# Minibinder mutations against a Pisolithus ricin B lectin domain-containing protein

The target was a ricin B lectin domain-containing protein from Pisolithus, possibly a single domain of it.

Target sequence: MVADIQSGIYAIINVEAINVCLEILGPQSNFAVIAQPFRSHPNQAWMVHRGVDGTYAISGLHHPLLLNAFPSEHGARVVGMPVTCWWSIENEPGFENIYRLSLAHTYLDLEIANNGGFLLGGPITVGERSGGHNQLWRLQRLSFVVS

Starting binder: MKSILEILKERLKSALEGMKEFEKKTGDKEVAKIIDKYEKNPNDIDFQIDLMFTYNRIAYEYAFEMAEKNQ

A model of the two together, with the target as the first chain:
């Protein structure tokens, strides 16, 4: 089910316990994307932009590199790159606020690697859709009142 | 460490400045439209995001083009 996500700034939080989210590392780590507990760190804030065809580009706010996985294959690491990569966002059936994020035109889903076995500091990958909770995410809008 | 809000404000200022410079040099009508939408409603998150993403794309494309010319 295609999701209707507004463009905005979000934390991307795994549905497994304790608010584990996407965090982008800095240039010394080649902008690798890892799993970490959400703590409102600027590297855990993501600009999500809806494209004209209903897919999304996702960029770090602090490090403005685009969420990407290359090559487009099972197990590929997710990193920040200066090249646009489009994502499909779909609701998980039966849940209102739980999503799968897939490389556009594939069934390779954003996931915490090793079926969630690499919880703290572990790599984020794309993988074949499996039904595991390590592939399920909430998009928590980060509230900014700009008046 | 700067807060998320402080980083957002800096990113918007930098993006607006860079987008205006690009539009002035190129006359790009799509860039002009994005600037205009943002300036008319600067608190609209959609226009903020369009401004920042468009500037990021332009900046990366420009940097890539310059690197190719030097090699």
């Amino acid at each position: 089910m295609v999701a209707d996500i507004q463009s905005g700034i979000y934390a991307i939080i795994n549905v497994e316990a304790i608010n584990v989210c996407l965090e982008i590392l800095g240039p010394q780590s080649n902008f690798a994307v890892i799993a970490q507990p959400f703590r409102s760190h600027p590297n855990q804030a993501w600009m999500v932009h809806r494209g004209v065809d209903g897919t999304y580009a996702i960029s770090g706010l602090h490090h403005p590199l685009l969420l990407n996985a290359f090559p487009s294959e099972h197990g590929a690491r997710v990193v920040g790159m200066p090249v646009t990569c489009w994502w499909s966002i779909e609701n998980e059936p039966g849940f209102e606020n739980i999503y799968r994020l897939s490389l556009a035109h594939t069934y390779l889903d954003l996931e915490i690697a090793n079926n969630g076995g690499f919880l703290l500091g572990g790599p984020i990958t794309v993988g074949e859709r499996s039904g595991g909770h390590n592939q399920l995410w909430r998009l928590q809008r980060l509230s900014f009142v700009v008046s | 460490m700067k807060s998320i809000l402080e980083i957002l404000k800096e990113r918007l200022k930098s993006a607006l400045e860079g987008m205006k410079e690009f539009e002035k040099k190129t006359g790009d009508k799509e860039v002009a439209k994005i600037i205009d939408k943002y300036e008319k409603n600067p608190n609209d998150i959609d226009f903020q995001i369009d401004l920042m993403f468009t500037y990021n794309r332009i900046a990366y494309e420009y940097a890539f083009e310059m690197a190719e010319k030097n090699q």

All structures and binding effects described here are model predictions, not experimental findings.

## Step 1: Arg11→Glu/Ile49→Thr/Met52→Ile/Phe53→Gln

With Arg11→Glu/Ile49→Thr/Met52→Ile/Phe53→Gln, computed binding went down sharply, and the variant could not be placed reliably on the target. In the starting binder, Arg11 in helix 1 hydrogen-bonded to the backbone of target Leu61. In helix 3, Ile49, Met52 and Phe53 gathered around target Met47, with Ile49 and Phe53 also reaching His49. Making this hydrophobic cluster more polar and reversing the charge at position 11 could both have hurt. The starting design remained the template for further mutations.

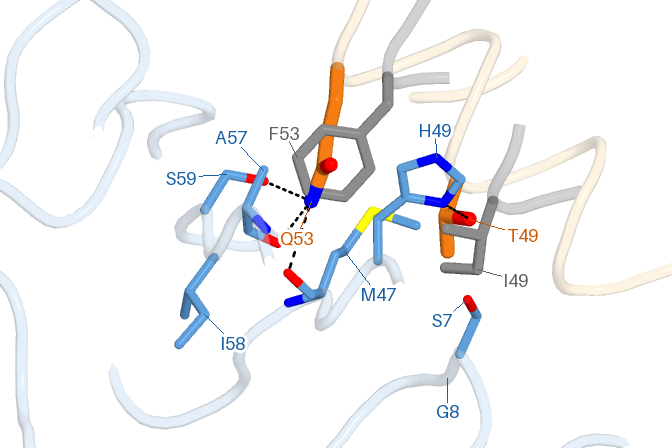
Phe53→Gln and Ile49→Thr near target Gly8, Met47, His49 and Ala57, with old side chains gray, new ones orange and target residues blue. In every panel, a dashed line is a polar contact in that particular model; the description keeps to bonds found in a majority of the models.

## Step 2: Asn56→Gln

Asn56→Gln was expected to give a much stronger binder. The asparagine, in helix 3, had only grazed target Met47, Ser59 and Pro64. Glutamine hydrogen-bonded to Ser59 and the Pro64 backbone, and rested against Pro64. Its extra methylene probably brought the amide within reach of partners that the shorter side chain missed. This variant became the template.

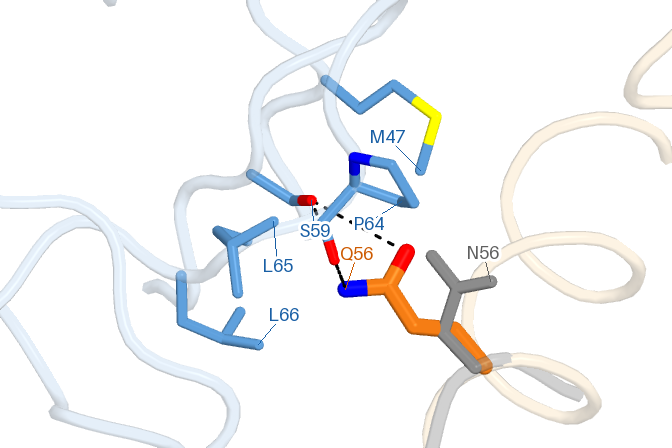
Asn56→Gln beside target Met47, Ser59 and Pro64.

## Step 3: Leu5→Lys

Computed binding was essentially unchanged by Leu5→Lys. In the template, this helix 1 leucine only brushed target Val146, whereas lysine lay against Phe144. A lysine's hydrocarbon stem can cover a nonpolar surface while its charge stays in water, which may explain the tolerance. Leu5 was retained.

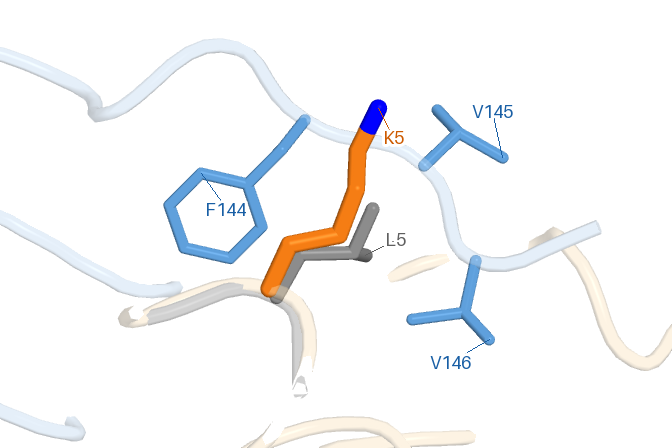
Leu5→Lys next to target Phe144, Val145 and Val146.

## Step 4: Ile49→Val

The Ile49→Val variant was predicted to bind about as well as the template. Valine, one carbon shorter, gave up contact with target Ser7 but still met Gly8, Met47 and His49. A small branched hydrophobe apparently sufficed on this patch. The mutation was not adopted at this step.

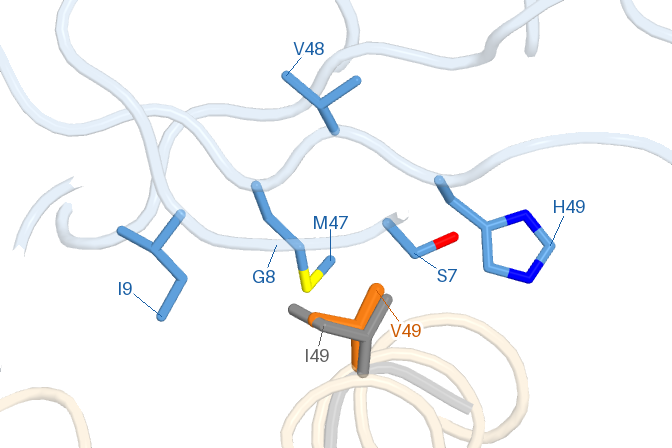
Ile49→Val among target Ser7, Gly8, Met47 and His49.

## Step 5: Ile7→Arg/Leu8→Arg/Ile45→Val/Gln56→Asp

After Ile7→Arg/Leu8→Arg/Ile45→Val/Gln56→Asp, the modelled interface deteriorated severely, leaving no trustworthy bound arrangement. In helix 1, Ile7 had covered target Pro42, Leu61 and His62, and Leu8 had covered Ile9 and Leu61. Ile45 in helix 3 had touched target Gly8 and Ile9. Arginines probably suited the largely nonpolar surface under helix 1 poorly, and aspartate lacks the reach and hydrogen-bond donor of Gln56. The individual effects could not be separated, and the template was kept.

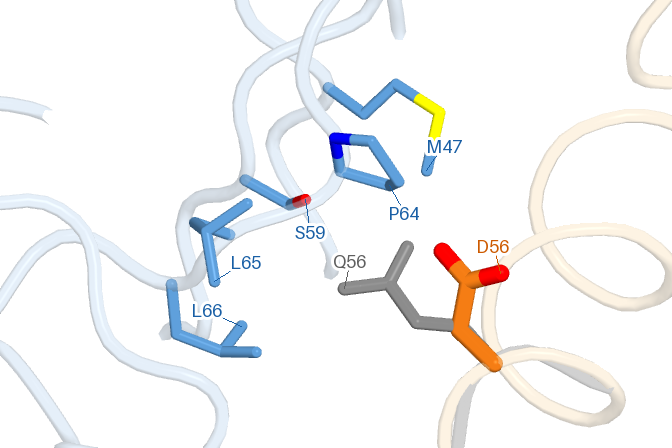
Gln56→Asp near target Met47, Ser59 and Pro64, with the variant laid onto the earlier design's pose.

## Step 6: Ile7→Val

Ile7→Val was predicted to bind better. Valine touched the same target residues as isoleucine: Pro42, Leu61 and His62. Elsewhere, the binder's loop residue Asn43 gained a hydrogen bond to target Ser147, and binder Ile4 lost contact with Pro42. The smaller side chain may have let helix 1 settle differently, but the contacts offered no clear explanation. Val7 was carried into the template.

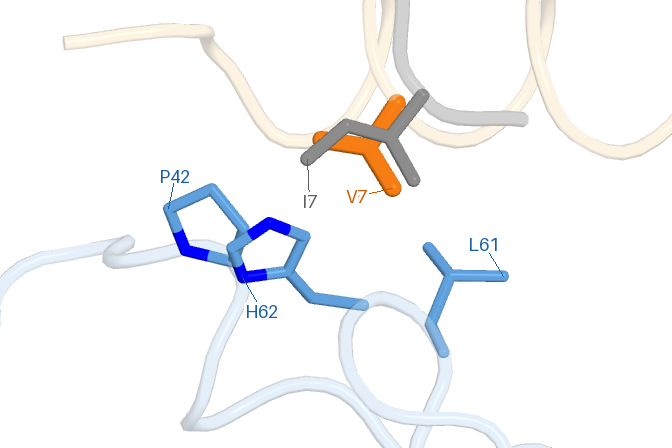
Ile7→Val facing target Pro42, Leu61 and His62.

## Step 7: Lys9→Glu

Lys9→Glu left computed binding about level. Both side chains leaned on target Val146 from helix 1, suggesting that the charge at the tip mattered little. Binder Asn43 lost its new hydrogen bond to target Ser147 without evident cost, so that bond alone was unlikely to account for the previous gain. The template kept Lys9.

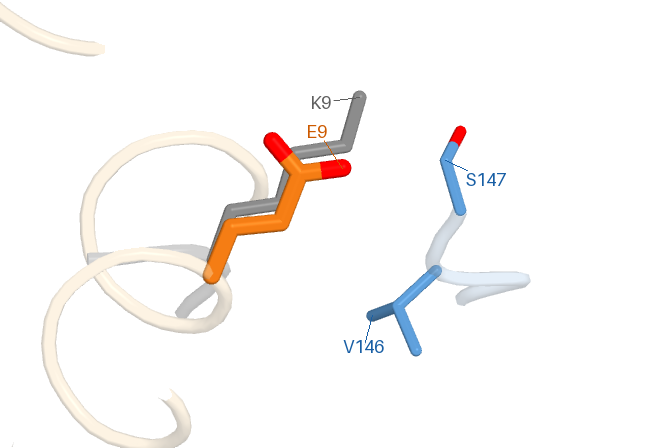
Lys9→Glu by target Val146 and Ser147.

## Step 8: Ser3→Trp

The Ser3→Trp variant was expected to be a far weaker binder. Serine, in the loop before helix 1, had scarcely reached target Pro42, while tryptophan spread over His41, Pro42, Ala45 and Leu61. However, binder Ile4 lost its hold on target Ser40, His41 and Ala45 and picked up Leu142. The bulky ring seemed to displace a neighbor that already fitted this loop, so its own added contacts were a poor guide to the result. Ser3 stayed.

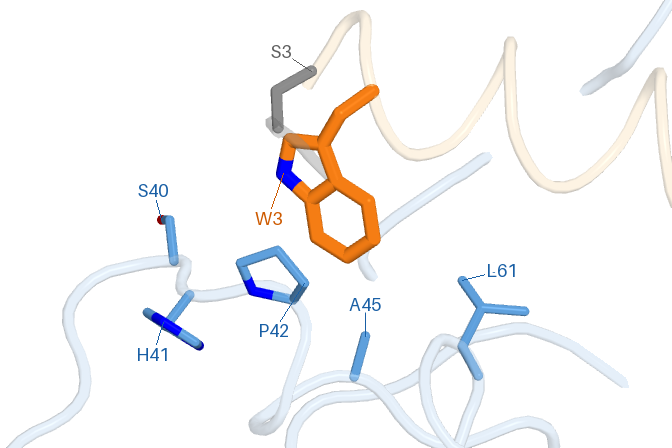
Ser3→Trp at target Ser40, His41, Pro42, Ala45 and Leu61.

## Step 9: Ile45→Ala/Asp46→Glu/Ile49→Val/Arg57→Gln

The modelled interface improved with Ile45→Ala/Asp46→Glu/Ile49→Val/Arg57→Gln, all in helix 3. Ala45 gave up the isoleucine's packing against target Gly8 and Ile9. The longer Glu46 settled against target Ser7, which Val49 no longer reached. Gln57 hydrogen-bonded to target Thr84, where arginine had found no lasting partner. Binder Asn43 and Met52 also gained contact with target Val145 and Leu61, respectively.

Less bulk at positions 45 and 49 may have eased the helix's fit while the new polar residues engaged the edges. No single mutation could be credited, and Ile49→Val alone had been neutral. All four entered the template.

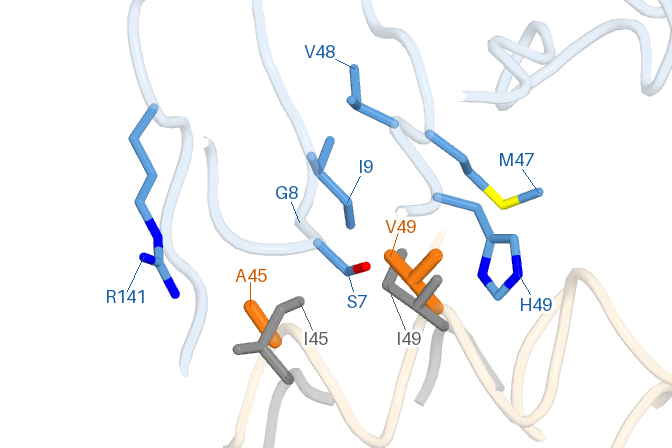
Ile49→Val and Ile45→Ala near target Ser7, Gly8, Ile9, Met47 and His49.

## Step 10: Gln71→Asp

Gln71→Asp made no appreciable difference to computed binding. Neither side chain at the binder's C-terminus made lasting contact with the target, so the added charge presumably faced solvent. Binder Arg11 picked up contact with target Met47, to no evident benefit. The template was unchanged.

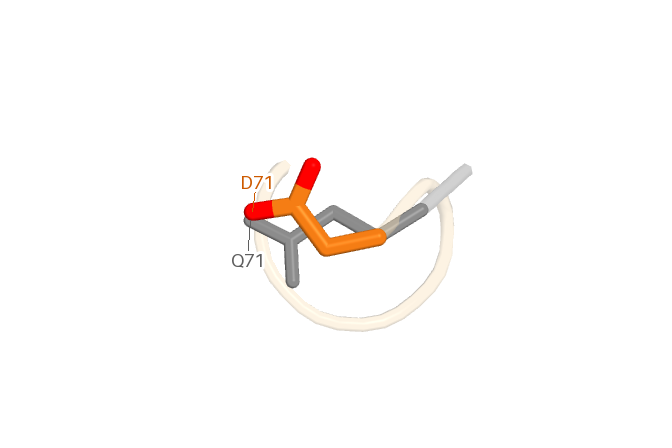
Gln71→Asp, with no target residue close enough to be drawn.

## Step 11: Leu8→Tyr/Ala45→Pro/Glu46→Asp/Gln57→Phe

The variant carrying Leu8→Tyr/Ala45→Pro/Glu46→Asp/Gln57→Phe was predicted to bind much worse. Tyr8 met the same target residues as leucine (Ile9, Leu61, Phe144 and Val146), and Pro45 hardly engaged the target. Asp46 exchanged contact with target Ser7 for a hydrogen bond to Gln6, while Phe57 traded the Thr84 bond for packing against Leu66.

Binder Asn43 also lost its hydrogen bonds to target Val146 and Ser147. The larger ring at position 8 or the rigid proline may have shifted that loop away from the target's tail, although neither was tested alone. None of these mutations was kept.

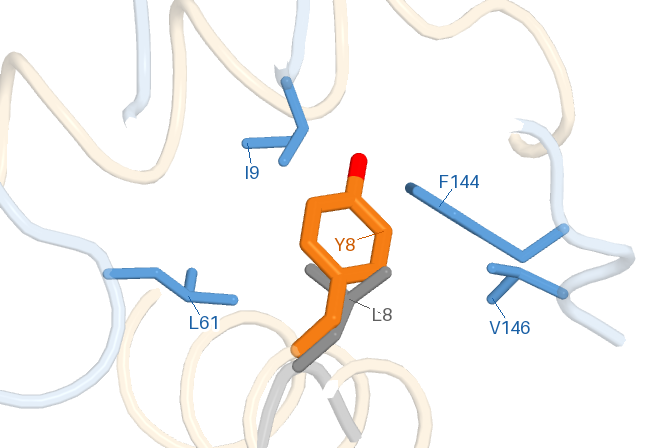
Leu8→Tyr among target Ile9, Leu61, Phe144 and Val146.

## Step 12: Tyr60→Ile

With Tyr60→Ile, the modelled interface neither improved nor deteriorated noticeably. The helix 3 tyrosine had hydrogen-bonded to the backbone of target Pro64 and lain against Pro82. Isoleucine preserved only the Pro82 contact, suggesting that nonpolar coverage was enough here and the hydroxyl was dispensable. Tyr60 remained in the template.

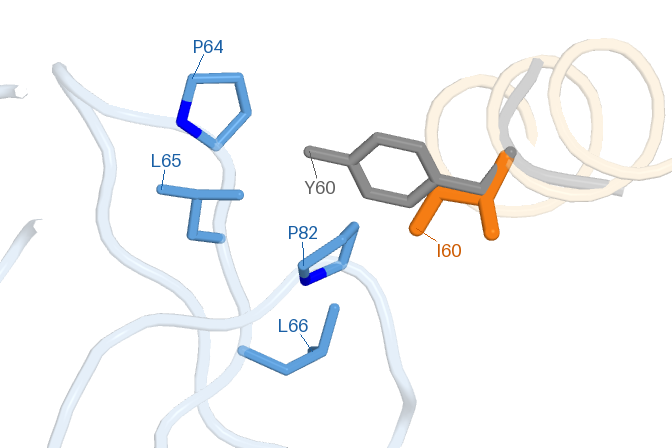
Tyr60→Ile near target Pro64, Leu65, Leu66 and Pro82.

## Step 13: Arg11→Lys/Leu12→Phe/Val49→Ile/Asp50→His

Computed binding went down with Arg11→Lys/Leu12→Phe/Val49→Ile/Asp50→His. Lys11 hydrogen-bonded to the backbone of target His62 in place of Leu61, and Phe12 stayed on Val146. In helix 3, Ile49 added contacts with target Ser7 and Ile9, and His50 packed against target His49.

Meanwhile, binder Ile4 and Leu5 came off target Phe144, and Val7 came off His62. Helix 1 may therefore have been seated less well, outweighing the gains along helix 3. The earlier neutral exchange at position 49 made that mutation a less likely cause. The template stood.

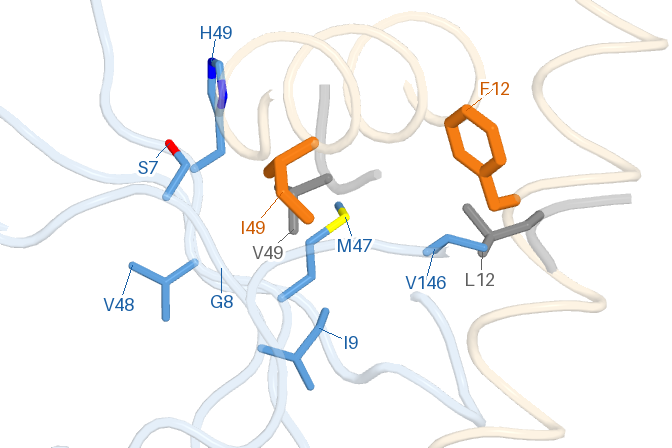
Val49→Ile and Leu12→Phe with target Gly8, Ile9, Met47, His49 and Val146.

## Step 14: Leu5→Tyr/Val7→Asn/Arg11→Tyr/Gln56→Phe

A much weaker binder was expected from Leu5→Tyr/Val7→Asn/Arg11→Tyr/Gln56→Phe. Tyr5 remained on target Phe144, but the polar Asn7 retained only Pro42, losing Leu61 and His62. Tyr11 hydrogen-bonded to target His62 instead of the Leu61 backbone. Phe56 lay against target Met47 and Pro64 but could not reproduce the glutamine's hydrogen bonds. Given the effect of introducing Gln56, its removal probably contributed, though the helix 1 changes could also have mattered. The variant was set aside.

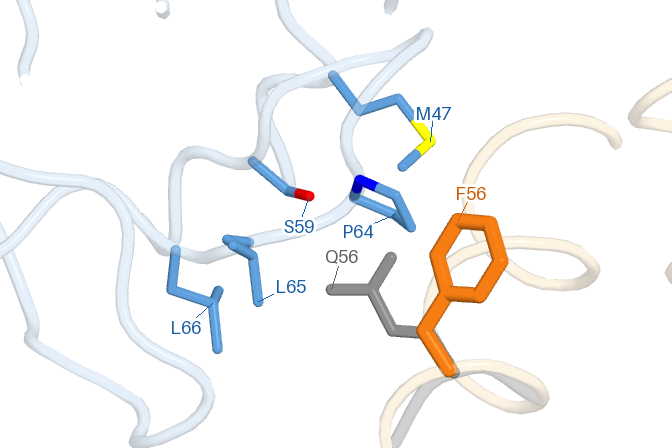
Gln56→Phe beside target Met47, Ser59 and Pro64.

## Step 15: Val7→Ile/Lys9→Glu/Ala45→Ile/Gln57→Arg

Val7→Ile/Lys9→Glu/Ala45→Ile/Gln57→Arg was predicted to bind worse than the template. Ile7 kept the valine's partners and Ile45 regained target Gly8 and Ile9, but Arg57 lost the bond to Thr84. Binder Glu9, Leu8 and Leu12 all came away from target Val146. Because Lys9→Glu alone had been neutral, the returns to starting residues were the likelier cause, with their added bulk perhaps loosening the fit against the target's tail. The template was retained.

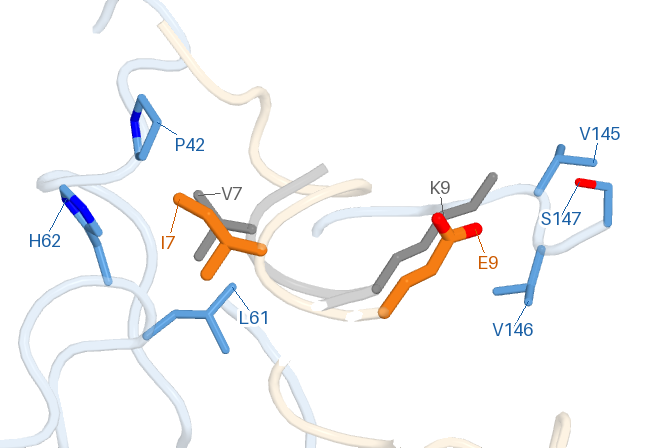
Val7→Ile and Lys9→Glu near target Pro42, Leu61, His62 and Val146.

## Step 16: Met1→Ser/Leu5→Lys/Tyr60→Met/Phe64→Ile

Computed binding held roughly steady with Met1→Ser/Leu5→Lys/Tyr60→Met/Phe64→Ile. At the binder's N-terminus, Ser1 lost contact with target His41, while Lys5 stayed on Phe144 and hydrogen-bonded to the Val145 backbone. In helix 3, Met60 gave up the bond to target Pro64 but covered Leu66, Pro82 and Val83, and Ile64 no longer reached Pro82. These positions appeared tolerant, although gains and losses may have cancelled. The mutations were not carried forward.

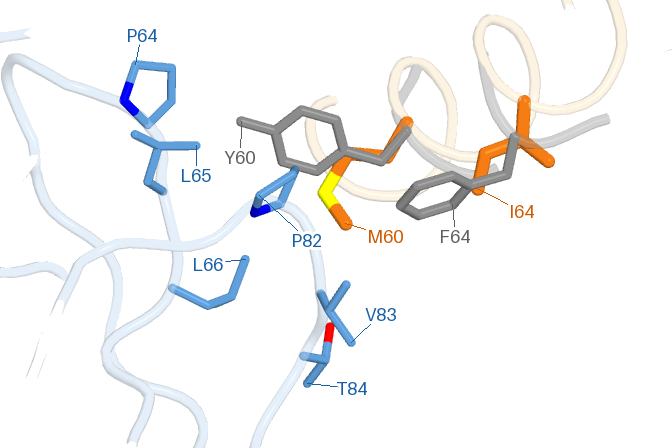
Tyr60→Met and Phe64→Ile near target Pro64, Leu66, Pro82 and Val83.

## Resulting design

The best design was the template from step 9, which differed from the start by Ile7→Val/Ile45→Ala/Asp46→Glu/Ile49→Val/Asn56→Gln/Arg57→Gln. It was predicted to bind far better than the starting binder, with a confidently modelled interface.

Final binder: MKSILEVLKERLKSALEGMKEFEKKTGDKEVAKIIDKYEKNPNDAEFQVDLMFTYQQIAYEYAFEMAEKNQ

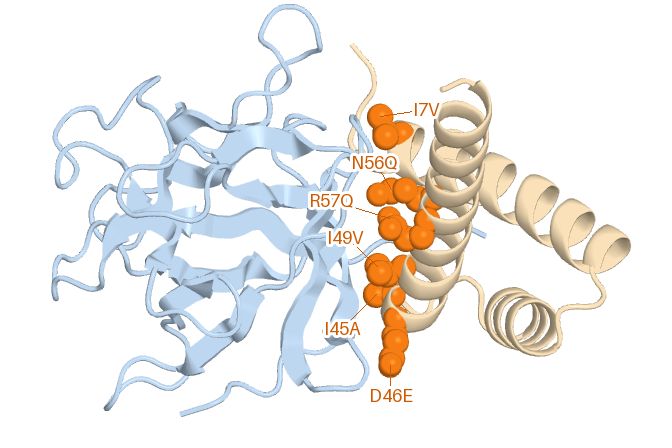
The whole final complex, with the target pale blue, the binder pale orange and side chains that differ from the start as orange spheres.

## What the predictions favored against this target

The clearest preference was for glutamine at binder position 56, long enough to hydrogen-bond to target Ser59 and the Pro64 backbone. Beside it, the favored designs covered the target's Met47 and His49 patch with hydrophobes: valine or isoleucine at 49, Met52 and Phe53. Ala45, Glu46 and Gln57, the last bonding to target Thr84, were supported only as part of a group.

On helix 1, the predictions favored compact aliphatic residues: Ile4 on the target's Ser40 to Ala45 loop, valine over isoleucine at 7 against Pro42, Leu61 and His62, and Leu8 on Ile9, Leu61 and the tail. Binder Arg11 and Asn43 supplied hydrogen bonds to the backbone of target Leu61 and the tail, though neither was varied alone. Binder positions 5, 9 and 71 accepted charge changes, and 60 accepted other hydrophobes.

The predictions argued directly against tryptophan at binder position 3. With less certainty, since these came in combinations, they also disfavored polar or charged residues at 7, 8, 49 and 53, tyrosine at 8, proline at 45, and replacing Arg11 or Gln56.